A surface built mostly from β-strands poses an awkward chemical problem: greasy and charged side chains lie side by side, and a binder must cover the former without leaving the latter buried and unpaired. Here the surface belongs to a TonB-dependent receptor domain-containing protein from an uncultured Desulfobacter species, and the binder is a nanobody.

Target sequence: MDEVRKLGVEFSVEKKNFLIEGLGAMGSITYTDAEIVKNTNYPESEGKSFPRVPEWTVNTVLSYSPIQDLSIVVGGRYASKPYGDLDNSDNVEGVYGSYDSYLVFDTKIVYTFLKNWKMSLGVDNITAELYHNSHPYPRRTYSAMLEAAF

Starting nanobody: QVQLQESGGGLVQAGGSLRVSCAASGRIFSDYVMAWFRQAPGKEREFLAAMKGDTTLGYGDSVRGRFTISRDYAKNSVDLQLDGLRPEDTAVYYCAADPSGHYYRFSVMYDYWGQGTQVTVSS

Here is the predicted structure of the unmutated complex.
């Protein structure tokens, strides 16, 4: 791959204390145009979209902090279907080898204490959506984290 | 566990350039979403840029066109090139990571952070 051009534009908004104190809402939408400009090894790909780069992404977050040290967060992430190959010929979704669009939601609770300690509990992909990046991504996943930073 | 270390901060005159780097501990670095944020005194952390593998995911509005995120495979780092610096760019610059590879522009979604590197821009 000799030359790739990546151009993009993004719009984002953020509002603290949306409706009530401690409730934040945030969102962004991004458009990315990734074009293969020169590919000596496969000239037919020139002018096509660079593989595995979604053209559209959307991220949203709703967070609530009932007290200063506690955050409860719900996030949503969307990506449009990218192409998986250099000639942009794949249309297949939902199977092994596909590159899927997706809309997934995650949650997290974060609590800080004793100045230097942080505890996080999370659920990724709450709705257990099945989507692929050539292989299926994990469905609903639970996590816990305890961290000290000095 | 992901350990992050920023470097490259310092004092620079307005209009100048600086490169900050973020090294991550020993895991496969290409699966992570790596992000840069900054925080000026009395302000909230502001998103600057993120990438995953070789793909740039986005830039913050205040720095688009002036800052460039890139990966340095030789140093196993994710770097942020700061061009056209202004006094309002003075802040602590933080590296953050999401090893699950989920892209968010919001600091609350990242669990792993470096200690930060100070960038000071004099007029």

Every structure and effect on binding here is a computational prediction, not a measurement. Numbering is sequential along each chain and follows no antibody scheme. Each candidate is made from the running best, initially the starting nanobody, which has no reliable placement on the target.

The first candidate, Y to P at position 103 in CDR3, is predicted to perform worse than the running best. Neither version docks convincingly, so contacts cannot explain the difference.

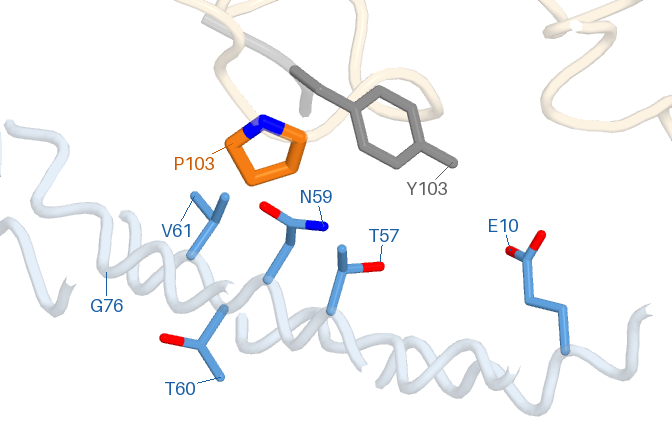
Y to P at position 103 near target N59, T60 and V61, with the old side chain gray, the new one orange and target residues blue. Only one of the repeated predictions is pictured each time, with dashes for its possible hydrogen bonds; the discussion ignores those that don't recur across predictions.

With K to M at position 52 in CDR2, the candidate outperforms the running best in the prediction and is carried forward. A credible pose emerges, although M52 makes no consistent target contact, so the benefit may be indirect.

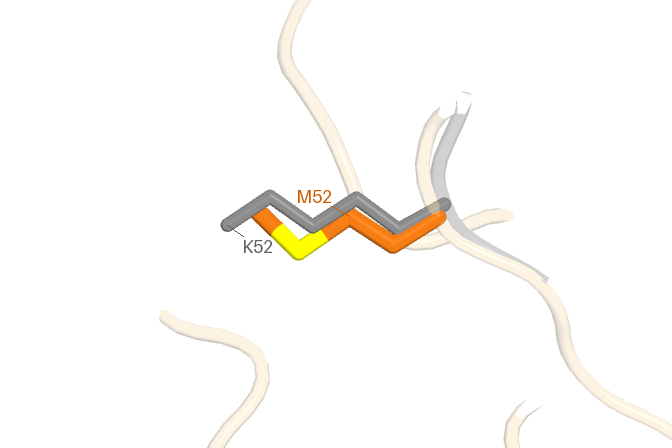
K to M at position 52, with the earlier binder superposed on the candidate's pose and no target residue close enough to draw.

For D to P at position 111 in CDR3, computed affinity appears lower. Binder D111 forms a salt bridge with target K108 and a backbone hydrogen bond to target K118. Proline removes the charge and constrains the backbone, and the pose becomes uncertain.

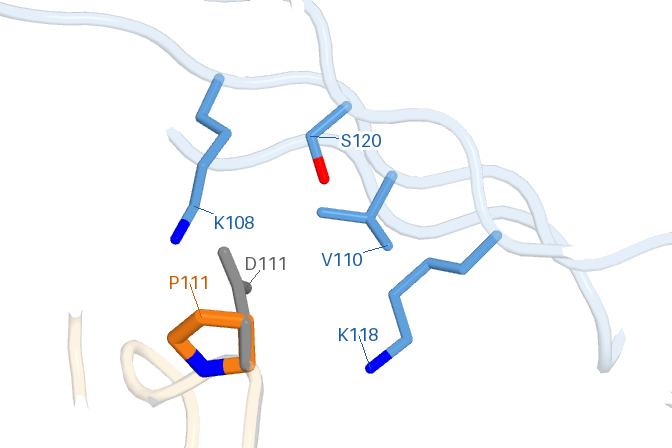
D to P at position 111, superposed on the earlier pose, near target K108 and K118.

Y to N at position 103 is expected to lose a great deal of affinity. The tyrosine now lies against target V61, G75, G76, R77 and D106, hydrogen bonding to D106 and both glycine backbones. Glycines leave a strand's backbone exposed, and asparagine, which gives no dependable pose, is probably too short to cover this patch.

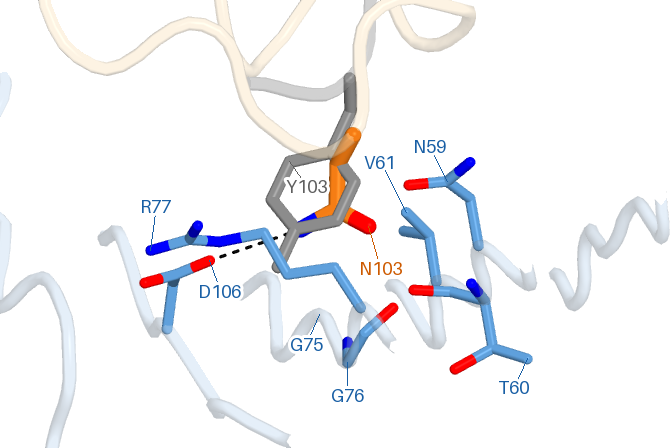
Y to N at position 103 beside target V61, G75, G76 and D106.

With Y to W at position 103, predicted affinity falls sharply. The tyrosine's contacts at the glycine patch give way to an unresolved placement. An aromatic ring alone seems insufficient, suggesting that shape and hydroxyl position matter.

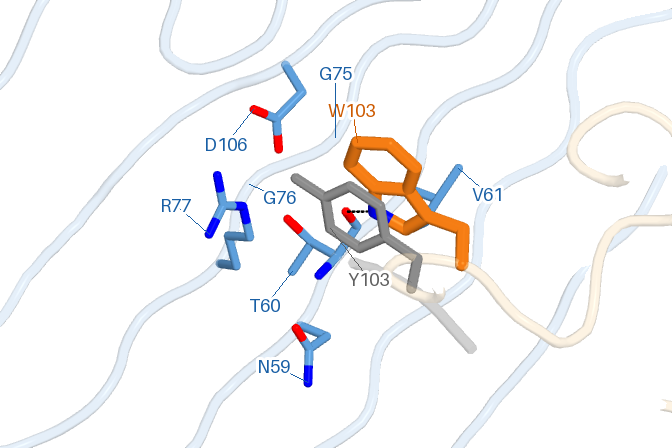
Y to W at position 103 beside target G75, G76, R77 and D106.

Combining Y to W at position 32 in CDR1 with Y to R at position 103 performs worse in the model. Binder Y32 only grazes target M145, whereas Y103 fills the glycine patch. That makes arginine the likelier reason the pose is lost, though the two effects are not separated.

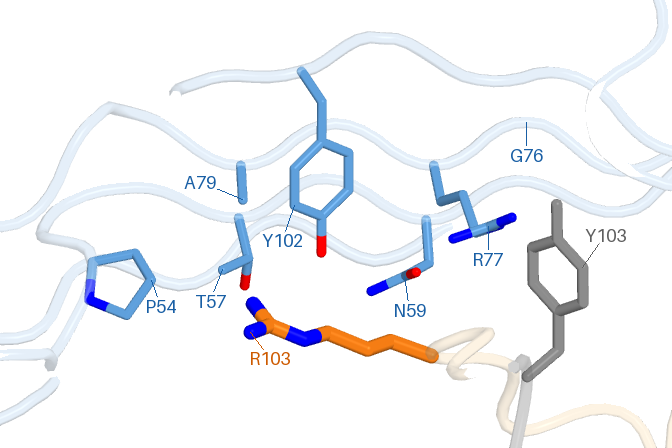
Y to R at position 103 near target N59, G76 and R77.

The substitution D to A at position 111 roughly matches the running best in predicted binding and is not kept. Alanine gives up the bonds to target K108 and K118, merely brushing target K118, M145 and E147. Meanwhile binder D98 takes over the salt bridge, binder V108 meets target S63, and binder D61 leaves the like-charged target E10. These adjustments may compensate, and they suggest that proline's trouble here lies in its backbone constraint.

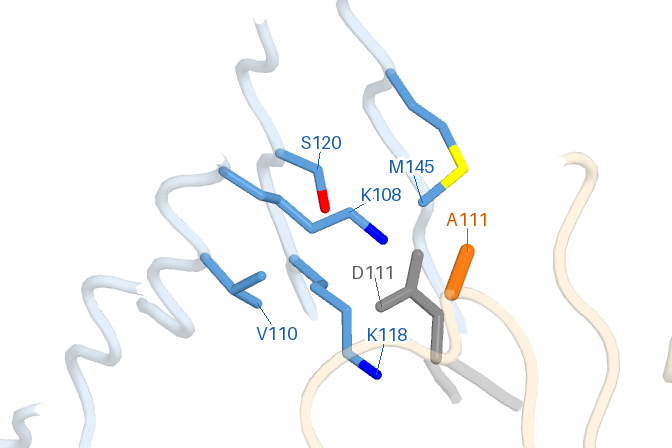
D to A at position 111 near target K108, K118 and M145.

For F to E at position 106 in CDR3, modelled affinity seems lower. Phenylalanine rests on target M26, G27, N59 and V61, while the glutamate candidate cannot be placed reliably. This largely nonpolar surface probably offers a carboxylate little in exchange for its water.

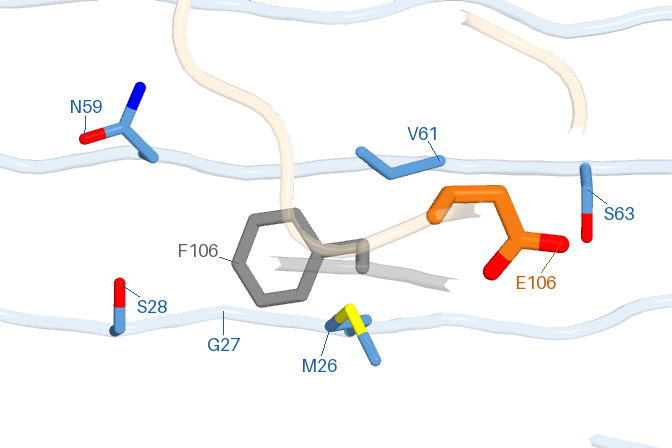
F to E at position 106 beside target M26, G27, N59 and V61.

H to Y at position 102 with R to K at position 105, both in CDR3, is expected to leave affinity about the same, and neither is retained. Either ring leans on target R77, and either base forms a salt bridge with target E10, so the chemistry changes little.

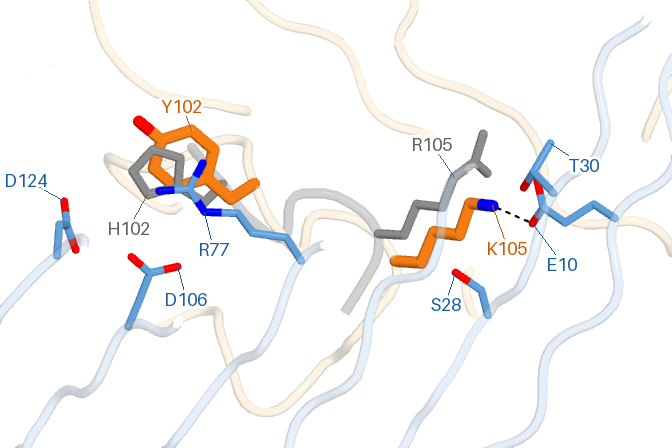
H to Y at position 102 and R to K at position 105, with target E10 and R77.

Given G to P at position 101 and H to S at position 102, predicted affinity rises, and both join the running best. Position 101 has no stable contact before or after, though proline may stiffen CDR3. Serine preserves the contact with target R77 and adds a backbone hydrogen bond to target N59, which binder F106 stops touching. Binder Y104 gains a hydrogen bond to target E10, binder D111 meets target M145, and framework E44 and D61 no longer crowd target E14 and E10. Neither substitution can be credited alone.

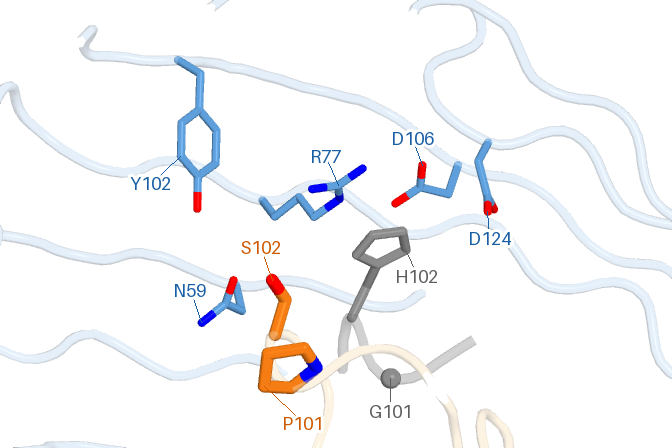
G to P at position 101 and H to S at position 102, near target N59 and R77.

The candidate with Y to Q at position 103 and M to K at position 109 is predicted to perform far worse, with no trustworthy pose. Besides removing the tyrosine from the glycine patch, it replaces a CDR3 methionine that nestles against target V61 and V73 and makes a backbone hydrogen bond to target K108. A charge beside those valines could add to the cost.

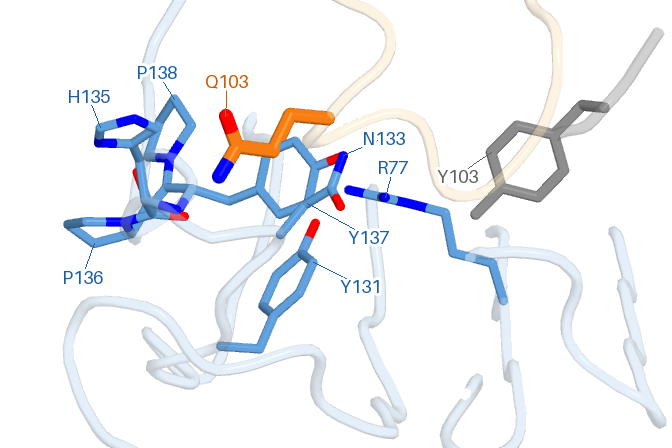
Y to Q at position 103, superposed on the earlier pose, with target R77, Y131 and Y137.

Together, I to T at position 28, P to Y at position 99 and S to K at position 100 outperform the running best computationally and are kept. Positions 28 in CDR1 and 99 in CDR3 make no lasting contact in either form. Unlike the serine, K100 reaches target D106 and D124, forming a salt bridge with the latter. That pairing plausibly outweighs the loss of binder D111's backbone hydrogen bond to target K118, although it is not tested alone.

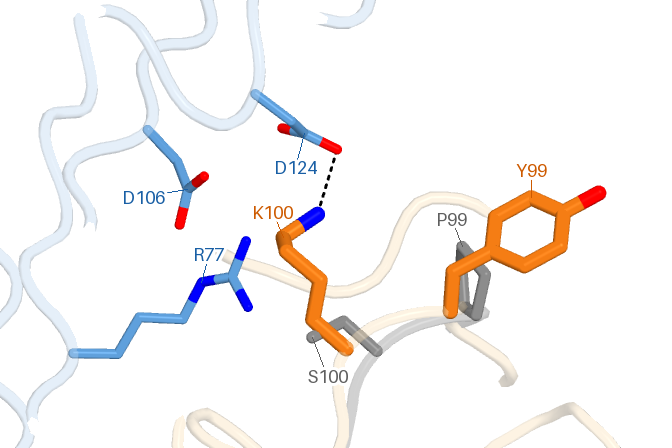
S to K at position 100 and P to Y at position 99, with target R77, D106 and D124.

For K to E at position 100, Y to F at position 103 and R to I at position 105, computed affinity is far lower, and no clear pose remains. The set puts an acid where lysine paired with target D124, strips the hydroxyl from the ring at the glycine patch, and removes the base paired with target E10. Any of these could contribute.

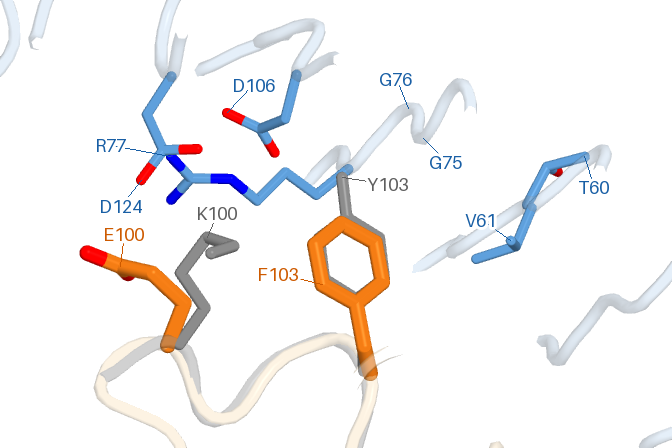
Y to F at position 103 and K to E at position 100, superposed on the earlier pose, with target G75, G76, D106 and D124.

K to R at position 100, Y to R at position 103 and Y to K at position 110 are together expected to lose much affinity. Docking becomes uncertain. Position 100 stays positive, and binder Y110 in CDR3 only skims target K108, so suspicion again falls on replacing Y103.

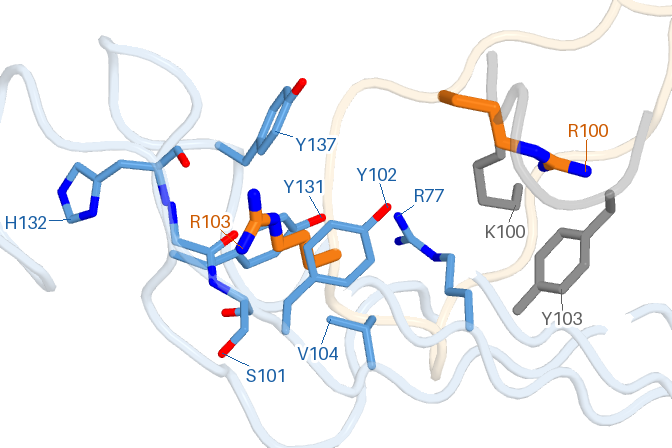
Y to R at position 103 and K to R at position 100, superposed on the earlier pose, with target R77, Y131 and Y137.

With D to T at position 31 in CDR1 and F to Y at position 106, predicted affinity increases greatly, and both are adopted. Where aspartate had no steady partner, T31 touches target H135 and makes a backbone hydrogen bond to target Y137. The ring at 106 keeps target M26 and V61 but trades G27 for V73.

The pose also shifts. Framework D61 hydrogen bonds to target S12, framework R64 pairs with target E10, and binder Y99 settles against target Y137. Binder K100 loses its packing against target D106 and D124 but keeps the salt bridge, and binder S102 loses its bond to target N59. Binder Y104 now occupies the glycine patch, while Y103 touches target N59 and hydrogen bonds to target E10 and S28. The gain may reflect this whole rearrangement and cannot be assigned to either substitution.

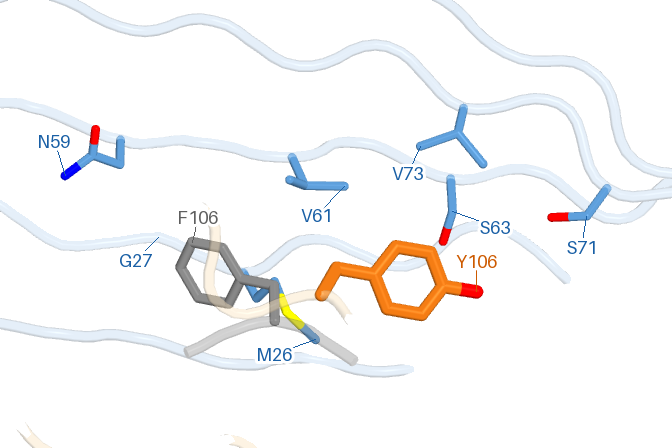
F to Y at position 106 beside target M26, V61 and V73.

This candidate is the best overall, with a confidently modelled interface and far better predicted binding than the start.

Final nanobody: QVQLQESGGGLVQAGGSLRVSCAASGRTFSTYVMAWFRQAPGKEREFLAAMMGDTTLGYGDSVRGRFTISRDYAKNSVDLQLDGLRPEDTAVYYCAADYKPSYYRYSVMYDYWGQGTQVTVSS

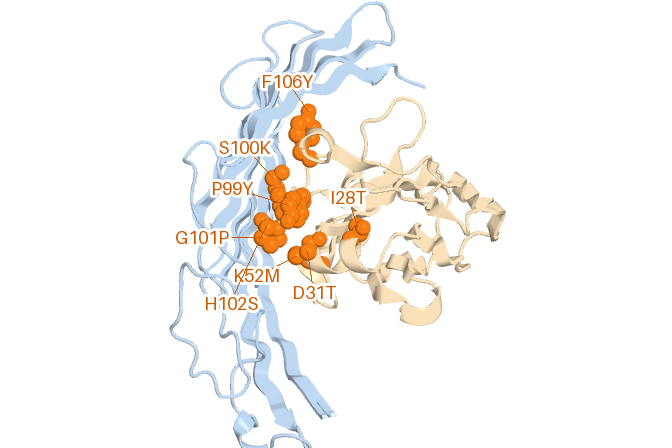
The final complex, with the target pale blue, the binder pale orange and side chains that differ from the start as orange spheres.

The predictions favor a CDR3 that lays a tyrosine over target G75 and G76, bonding to their backbones and to target D106. Binder Y104 finally fills that role, with Y103 making polar contacts alongside. They favor largely nonpolar side chains at binder 106 and 109 over the surface formed by target M26, V61 and V73, while binder T31, Y99 and P101 meet the target loop around Y137.

Around these contacts, the preferred charges are complementary: bases at binder 64 and 105 for target E10, a base at 100 for target D124 despite nearby target R77, and an acid for target K108, which either binder 111 or 98 can supply. The predictions argue against proline at 111, an acid at 106 and, most consistently, replacing Y103, since every candidate that does so fares worse.